Changing a minibinder against a Flammeovirga LuxR-type protein

The target is an HTH luxR-type domain-containing protein from Flammeovirga.

Target sequence: MNYELEKKSDYYNKYLGLGDQFYFEFSCEKFQFLHFSETFFEITGHNFKNPTNRKGFFISSKSFQNHELHLIKDILEAFLQKEYDNINHFKVFFTYPLLFADGSEQECLAKVEMELFENKKIKNIKFYNTIFKDGLDVALRKGISFIDLKTANSYYNIISIDEFIQCNAIYSLSKREIEILHLVSNGLSNTETAELLNVSMHTITTHKKNIIKKTQTNSIMTTIKLCLRMNLF

Starting binder sequence: MFKFEIIISNDPQNPIYDEADSIEEIKEKALEVLKNSGAELVFVFITDEDGKESLIILKYKSGSSDDVEVQEIEN

Structure prediction before any mutation:
């Protein structure tokens, strides 16, 4: 996209979008942020001459430090390793706190696109950012979300590679296994769960064993914790 | 010494981490979190000194603003 087309695109996004919109890229080769849209500087107040923009200091460090940039890239590469053949029916979102030049912070939602080398390693990460005028009050919270437009097997709020692997494994659970997790998370005992589902307690115990094995967790409690953090309940 | 994590049902992305000497102390701290949160329930993930995990749930009984029940979740 040439400069004039990009400038017009920024204008239309700002005027017609859900809120203030801006663009930047992260170069994995240079390990720095670059290609900032003019709206980035207009909206955030950051000085285009300040070299700290390249280091990403506008991303608040409370939840995402410099080591988290490596982690974001690693999570995206783990996703590509699993879903490259299906990449066209995923939308990728990243939610982060944006630090304005005046020191204020606002929640920012980025649609993420990846430019790849021929060997399928990530070359550039493109961020199409929106700051919602009335704030962000949706299920997409901190971390990276991979929204599957074709199936129900989306990945929400991923903050580690382990969570991605476990979340991917959770989608292999049966309908009955999900029902059991949901009932247990609402406080039902094995006896109460068995009665509600009209099965034996042995059946409940067997399902719990299978859940732990499939999700690669050490306990039903850890599985419930993951589901809660991922907004799967 | 127990280590524990409280997840508030209406704010699961902001867990509270703490330590306590007894399960009774954990329940007291979790009850305070529940009352101050405005949520209907909290999840308390507990790890003992041997690494054994447990989960308890504190929630308001139906139709009550004062009556809290404690439920232990079986692994």
């Amino acid at each position: 996209m040439n400069y004039e087309l990009e400038k017009k695109s920024d204008y239309y996004n700002k005027y017609l979008g859900l809120g203030d919109q801006f663009y930047f890229e992260f170069s994995c080769e240079k390990f720095q942020f670059l290609h900032f849209s003019e709206t980035f500087f207009e909206i955030t107040g950051h000085n285009f001459k300040n070299p700290t923009n390249r280091k990403g200091f506008f991303i608040s460090s409370k939840s995402f430090q410099n080591h988290e940039l490596h982690l974001i890239k690693d999570i995206l590469e783990a996703f590509l390793q699993k879903e490259y053949d299906n990449i066209n029916h995923f939308k990728v979102f990243f939610t982060y706190p944006l630090l304005f030049a005046d020191g204020s912070e606002q929640e920012c939602l980025a649609k993420v696109e990846m430019e790849l080398f021929e060997n399928k390693k990530i070359k550039n990460i493109k961020f199409y950012n929106t700051i919602f005028k009335d704030g962000l009050d949706v299920a997409l919270r901190k971390g990276i979300s991979f929204i599957d437009l074709k199936t129900a097997n989306s990945y929400y709020n991923i903050i580690s590679i382990d969570e991605f692997i476990q979340c991917n494994a959770i989608y292999s659970l049966s309908k009955r296994e999900i029902e059991i997790l949901h009932l247990v998370s609402n406080g039902l005992s094995n006896t109460e769960t068995a009665e509600l589902l009209n099965v034996s307690m042995h059946t409940i115990t067997t399902h719990k064993k299978n859940i732990i094995k499939k999700t690669q967790t050490n306990s039903i409690m850890t599985t419930i914790k993951l589901c809660l953090r991922m907004n799967l309940f | 010494m127990f280590k524990f994590e409280i997840i508030i049902s209406n704010d699961p992305q902001n867990p509270i981490y703490d330590e306590a000497d007894s399960i009774e102390e954990i329940k007291e701290k979790a009850l305070e979190v529940l009352k101050n949160s405005g949520a209907e329930l909290v999840f308390v993930f507990i790890t003992d000194e041997d690494g054994k995990e447990s989960l308890i749930i504190l929630k308001y009984k139906s139709g009550s603003s004062d009556d809290v029940e404690v439920q232990e979740i079986e692994n």

All structures and binding outcomes here are computed predictions, and none has been tested by experiment.

Round 1. The change N75D reduces predicted binding. N75, the binder's last residue, lies against target S219 and M221 and hydrogen-bonds to the backbone of I220. Aspartate only grazes these residues, although binder F45 gains contact with target I224. The two side chains are similar in size, so the likely cause is the exchange of a neutral amide, which can donate hydrogen bonds, for a charged carboxylate, which cannot. The starting design remains the running best.

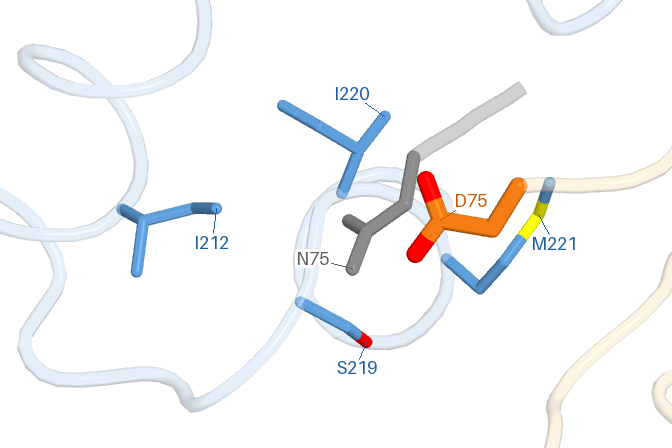
N75D beside target I212, S219, I220 and M221, with the old side chain gray, the new one orange and target residues blue. Only one of the repeated predictions is pictured each time, with dashes for its possible hydrogen bonds; a bond that most other predictions lack is treated as absent in the text.

Round 2. With E74D, in the binder's terminal loop, the modelled interface deteriorates. Glutamate hydrogen-bonds to target N190 and makes a backbone hydrogen bond with K208, whereas aspartate merely brushes K208. The charge is the same but the side chain is one carbon shorter, which suggests that reach matters here. E74 stays.

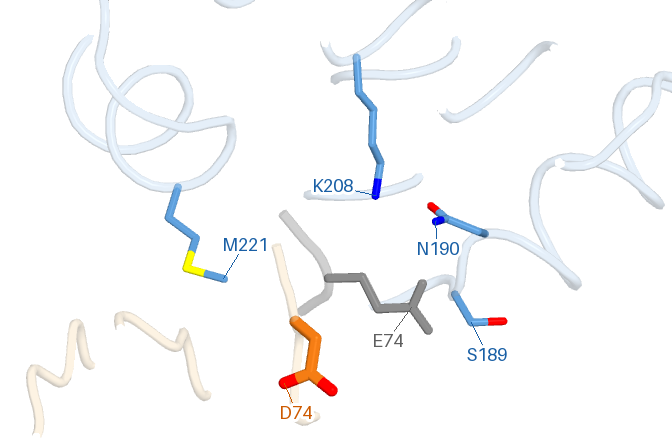
E74D with target S189, N190, K208 and M221.

Round 3. S54Q, in the binder's fourth strand, leaves predicted binding essentially unchanged. Serine and glutamine both make only glancing contact with target M221, so the longer side chain seems to find nothing useful. Elsewhere, binder Q13 shifts from target R141 to Y156, while binder P15 meets R141. The change is not kept.

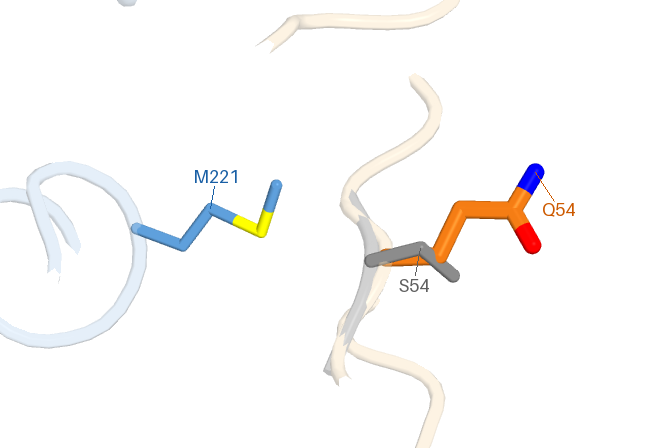
S54Q near target M221, with the old binder laid onto the new pose.

Round 4. Q13W improves the modelled interface. From a binder loop, glutamine rests against target R141 and hydrogen-bonds to the backbone of R229. Tryptophan keeps that bond and leaves R141 to spread across A139, Y156, R229 and N231. Its broad ring probably succeeds by covering more surface while still offering a hydrogen-bond donor. Binder P12 and I57 also gain contact with target L228 and N186, respectively, though binder F45 leaves L228 and E53 loses its bonds to target S219 and T222. This design becomes the running best.

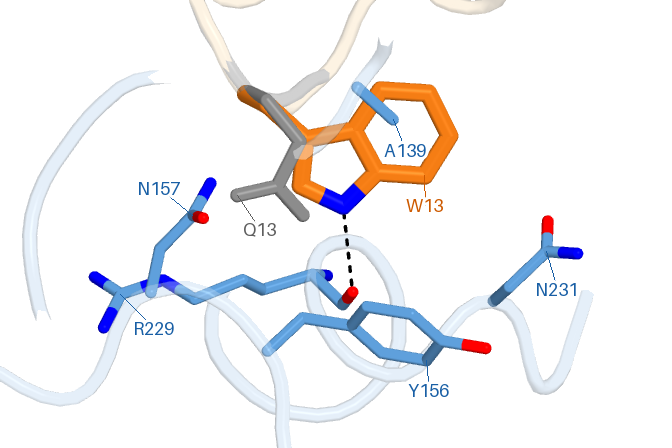
Q13W among target A139, Y156, N157, R229 and N231, with the old binder laid onto the new pose.

Round 5. Together, E5Q, S54G and Q71Y sharply reduce predicted binding. In the binder's first strand, neutral Q5 gives up the salt bridge that E5 makes with target K225. G54 stays at the fringe of target M221, but glycine may loosen its strand. In the fifth strand, Y71 settles against target G187, while binder I57 and K59 lose their hold on N186. Any of these could contribute, and all three changes are dropped.

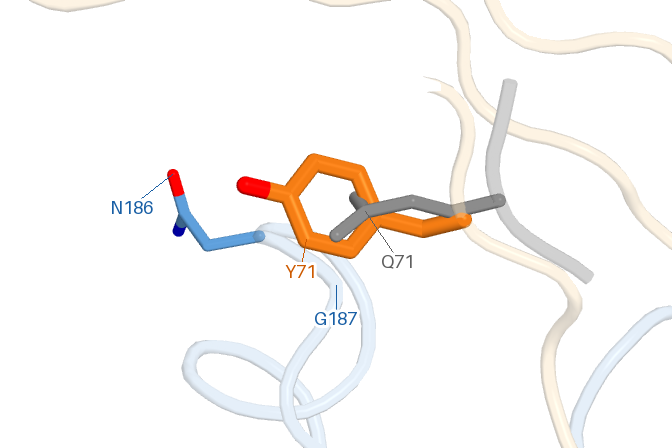
Q71Y with target N186 and G187.

Round 6. Predicted binding is reduced by E74A. In the running best, E74 lies against target S189, hydrogen-bonds to both the side chain and backbone of N190, and retains its backbone bond with K208. Alanine, with no polar side chain, keeps none of this and only skims target M221. Neighboring N75 also loses its bond to target I220, so E74 may steady the whole end of the binder. Alanine is not adopted.

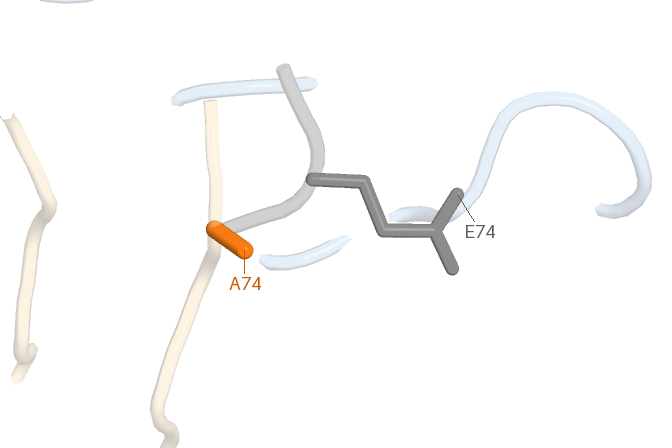
E74A with the old binder laid onto the new pose and no target residue close enough to be drawn.

Round 7. The modelled interface also deteriorates with E74S. Serine has no lasting contact with the target, and binder K59 and N75 lose their bonds to the backbones of target N186 and I220. A short hydroxyl side chain apparently cannot stand in for glutamate's long carboxylate at N190. The running best keeps E74.

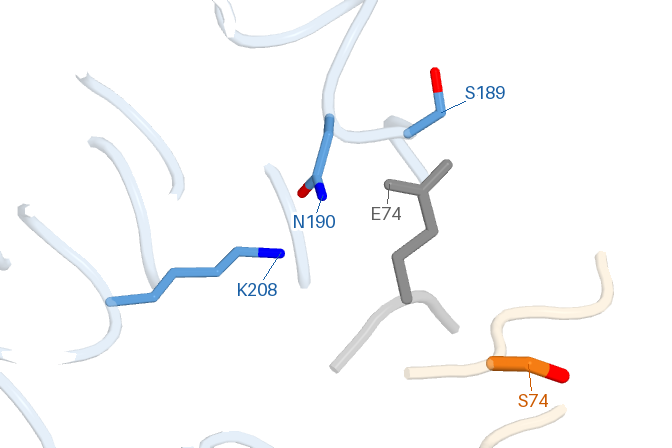
E74S with target S189, N190 and K208.

Round 8. F45W, S54V and I73D bring a large drop in predicted binding. Beforehand, F45 in the binder's third strand sits against target M221 and K225, S54 skirts M221, and I73 in the fifth strand meets V184. Afterward the binder cannot be placed reliably, so its new contacts are unknown. Tryptophan might crowd the target helix, or aspartate might put a charge against nonpolar V184, but the combination cannot separate these possibilities. It is discarded.

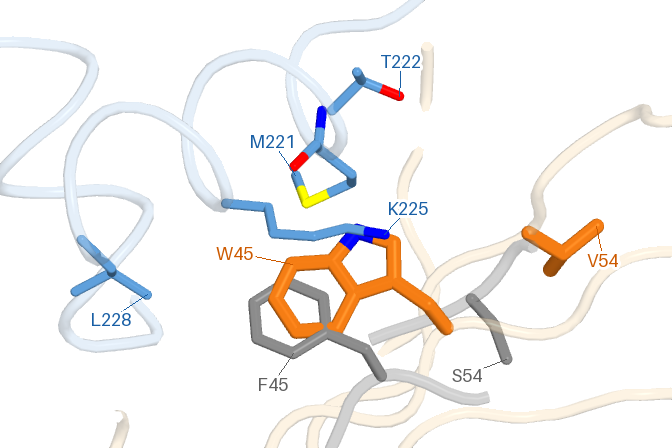
F45W and S54V with target M221, T222, K225 and L228.

Round 9. F45Y makes no appreciable difference to predicted binding. Tyrosine preserves the ring's contact with target M221 and K225 and adds hydrogen bonds to their backbones. The cost of taking a hydroxyl out of water may cancel the benefit of those bonds. The running best retains phenylalanine.

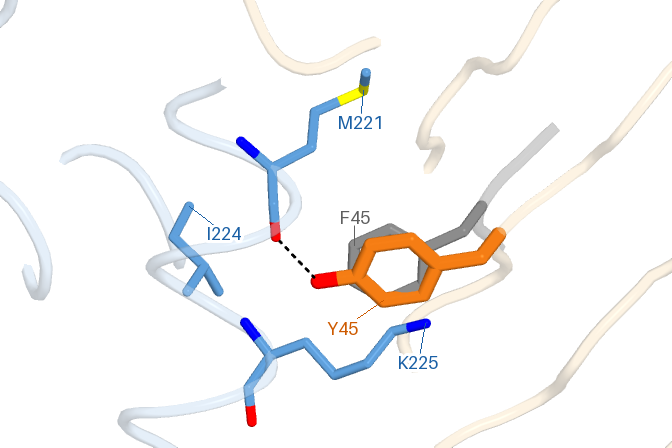
F45Y against target M221, I224 and K225.

Round 10. Under E74K, predicted binding is reduced. Lysine loses the contacts with target S189, N190 and K208 and only brushes M221, while binder K59 and N75 again lose their bonds to the target backbone. Lysine is long, but cannot accept hydrogen bonds and might be repelled by K208. Taken with aspartate, alanine and serine, it suggests that this position needs both length and an acceptor group. The change is set aside.

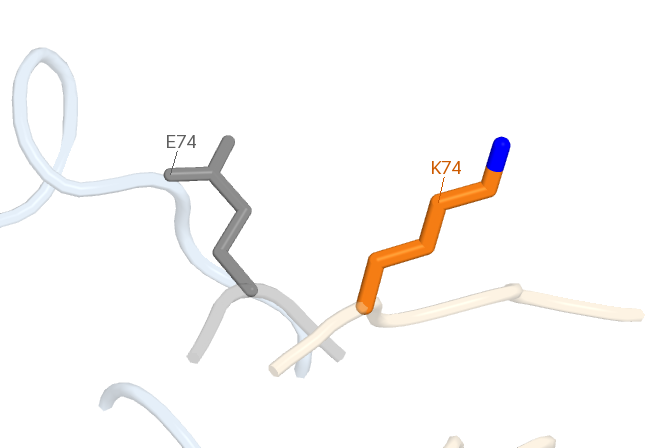
E74K with the old binder laid onto the new pose and no target residue near enough to be shown.

Round 11. P12M causes the modelled interface to deteriorate. Both residues contact target L228 from the binder loop, but with methionine the adjacent W13 loses target A139, N231 and its bond to the R229 backbone. Proline's rigidity probably holds the loop in a shape that presents the tryptophan well. Binder E53 regains its bonds to target S219 and T222, which does not compensate, and P12 stays.

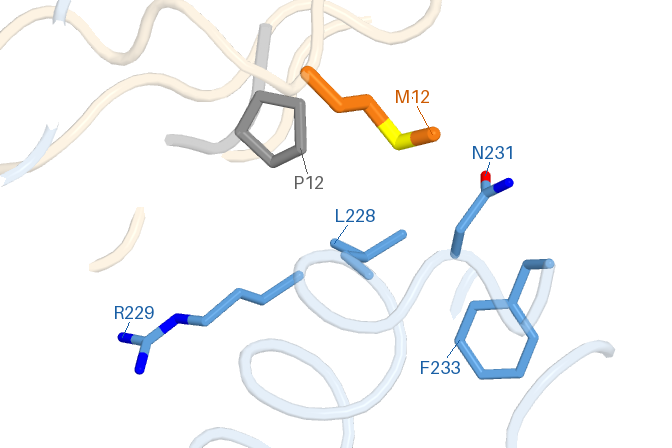
P12M with target L228, R229, N231 and F233.

Round 12. Combining F43I, I57Y and E74P greatly reduces predicted binding. In the running best, third-strand F43 covers target S185 and L228, fourth-strand I57 meets N186, and E74 bonds to N190 and K208. The variant has no dependable bound position from which to read contacts. Losing a ring, adding bulk and replacing glutamate with rigid proline are all plausible causes. None of the changes is carried forward.

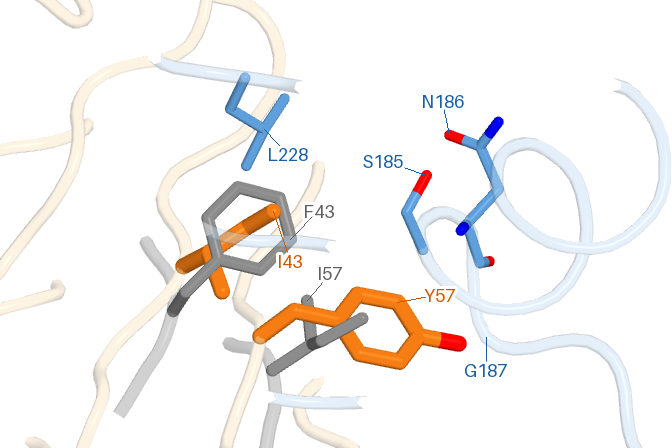
I57Y and F43I with target S185, N186, G187 and L228.

Round 13. With N14Q, E74D and N75R, the modelled interface deteriorates markedly. Binder N14, in the loop beside W13, rests against target R141 and hydrogen-bonds to it, but the longer glutamine only grazes D137. D74 again loses N190. R75 reaches target S219 while giving up M221 and the bond to I220. E74D is already unfavorable alone in the starting design, but each change's share here is unknown. The running best stands.

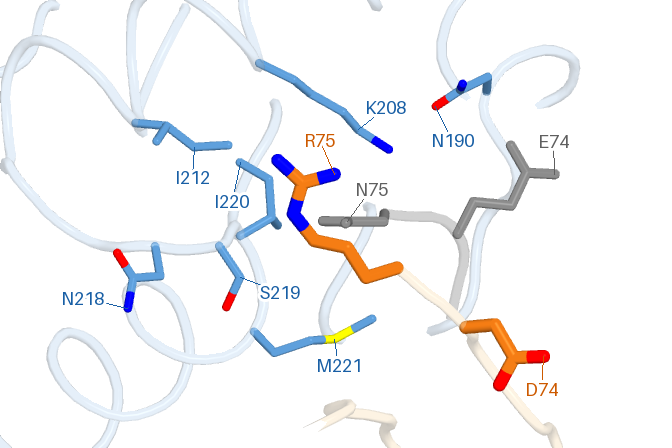
N75R and E74D with target N190, K208, I212, N218, S219, I220 and M221.

Round 14. Predicted binding is reduced when I57V, K59R and Q71E are made together. The smaller V57 leaves target N186 and only brushes S185. In the same strand, R59 keeps lysine's bond to the N186 backbone and engages its side chain too, while E71 stays marginal near target G187. Meanwhile, binder E74 and N75 lose hydrogen bonds to target N190 and I220. Those losses may outweigh the local gain, though no single change can be blamed. The set is rejected.

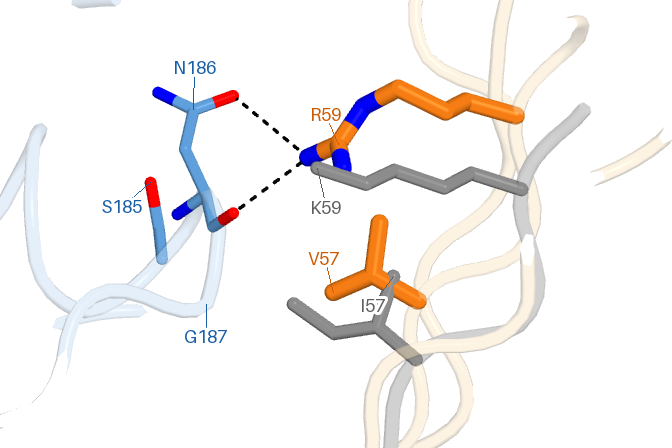
K59R and I57V with target S185, N186 and G187.

Round 15. The modelled interface deteriorates with F43M. Phenylalanine spans target S185 and L228, whereas methionine holds only L228, and binder I57 shifts from target N186 to S185. A flat, rigid ring seems to bridge these two helical residues better than a flexible chain of similar hydrophobicity. F43 is retained.

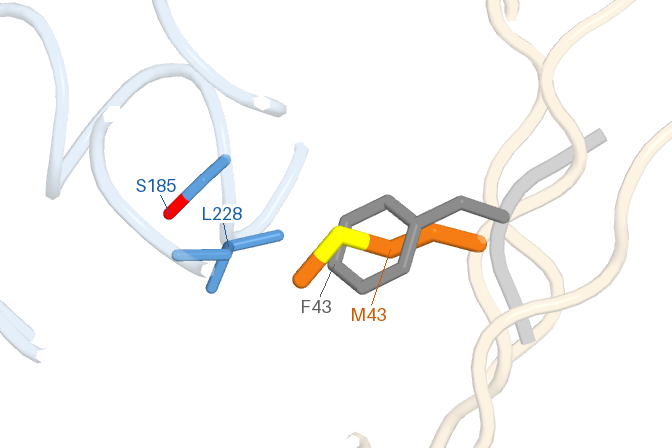
F43M with target S185 and L228.

Round 16. E53D, I57V and I73F lower predicted binding substantially. Position 53, in the binder's fourth strand, touches the target only lightly around S219 and M221 with either acid, and V57 again loses N186. F73 extends from target V184 to G187 and M221, but binder E74 loses a bond to N190, and N75 loses both I220 and M221. The larger ring may displace the binder's tail, although it is not tested alone. These changes are not kept.

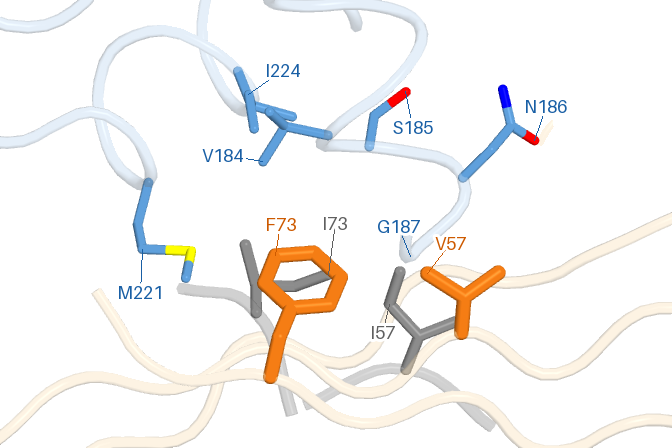
I73F and I57V with target V184, S185, N186, G187, M221 and I224.

Round 17. With L41K, V44A and Q71S, predicted binding is improved. In the binder's third strand, L41 only skims target N186, whereas lysine hydrogen-bonds to it and to the backbone of S185. A long donor plausibly suits this helix end, where backbone carbonyls tend to be exposed. Position 44 has no stable target contact before or after, and S71 sits closer against target G187 than glutamine does. Binder F45 regains target L228 and E53 regains S219 and T222, while I57 leaves N186. The credit cannot be divided, and all three changes enter the running best.

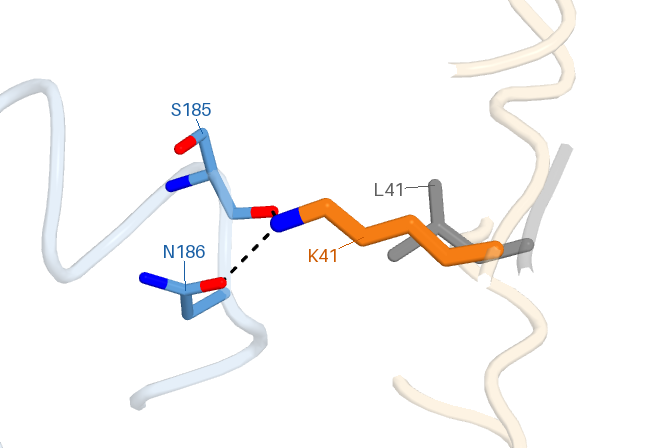
L41K with target S185 and N186.

Round 18. L55I, in the binder's fourth strand, reduces predicted binding. Both isomers lie against target M221, so the local contact does not explain the result. Elsewhere, hydrogen bonds disappear between binder N14 and target R141, K41 and S185, and E53 and T222. Isoleucine's branching close to the backbone may shift how the sheet sits. L55 stays.

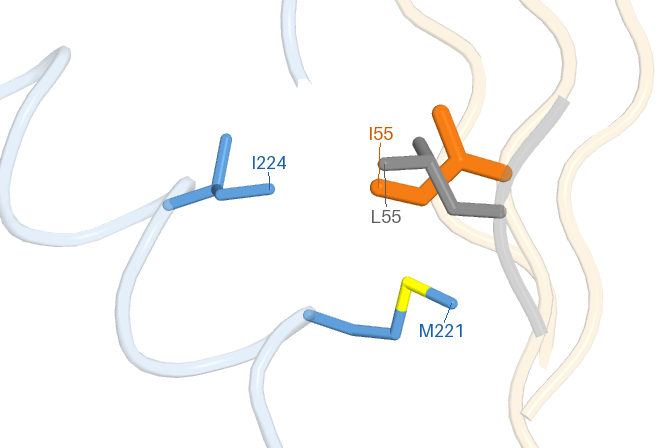
L55I with target M221 and I224.

The best design overall comes from round 17 and carries Q13W, L41K, V44A and Q71S. Its interface is modelled with confidence, and its predicted binding is greatly improved over the start.

Final binder sequence: MFKFEIIISNDPWNPIYDEADSIEEIKEKALEVLKNSGAEKVFAFITDEDGKESLIILKYKSGSSDDVEVSEIEN

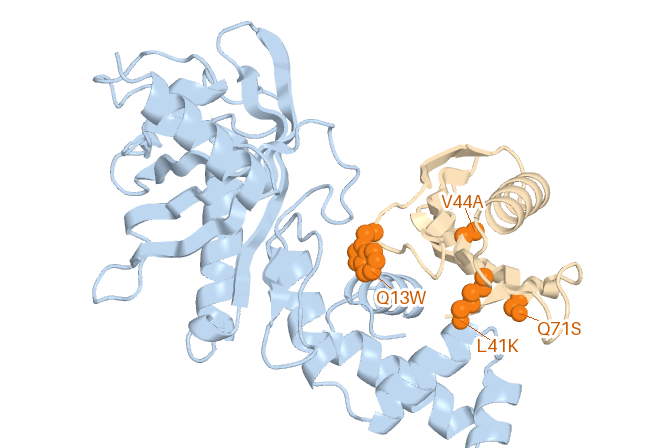
The whole final complex, with the target pale blue, the binder pale orange and side chains that differ from the start as orange spheres.

Against this target, the predictions favor a binder sheet with a hydrophobic center. Binder F43 bridges target S185 and L228, an aromatic ring at 45 (phenylalanine or tyrosine) covers the helix bearing M221 and K225, and L55 meets M221. Binder I57 and I73 extend this surface toward target S185 and V184. In the binder loop, they favor rigid P12, a broad tryptophan at 13 reaching target A139, R229 and N231, and N14 beside R141.

Around that center, the favored design places polar groups precisely. Binder E5 pairs with target K225, E53 bonds to S219 and T222, K41 and K59 donate hydrogen bonds around S185 and N186, and small S71 sits against G187, although none of these is tested alone. At the tail, the predictions prefer N75 for the target's I220 backbone and glutamate at 74, even though the final model keeps only its backbone bond with target K208.

The predictions argue against shortening or reversing the charge of E74, making position 75 acidic, and substituting methionine at 12 or 43 or isoleucine at 55. They also discourage gaining a local contact at the expense of the binder's loop or tail.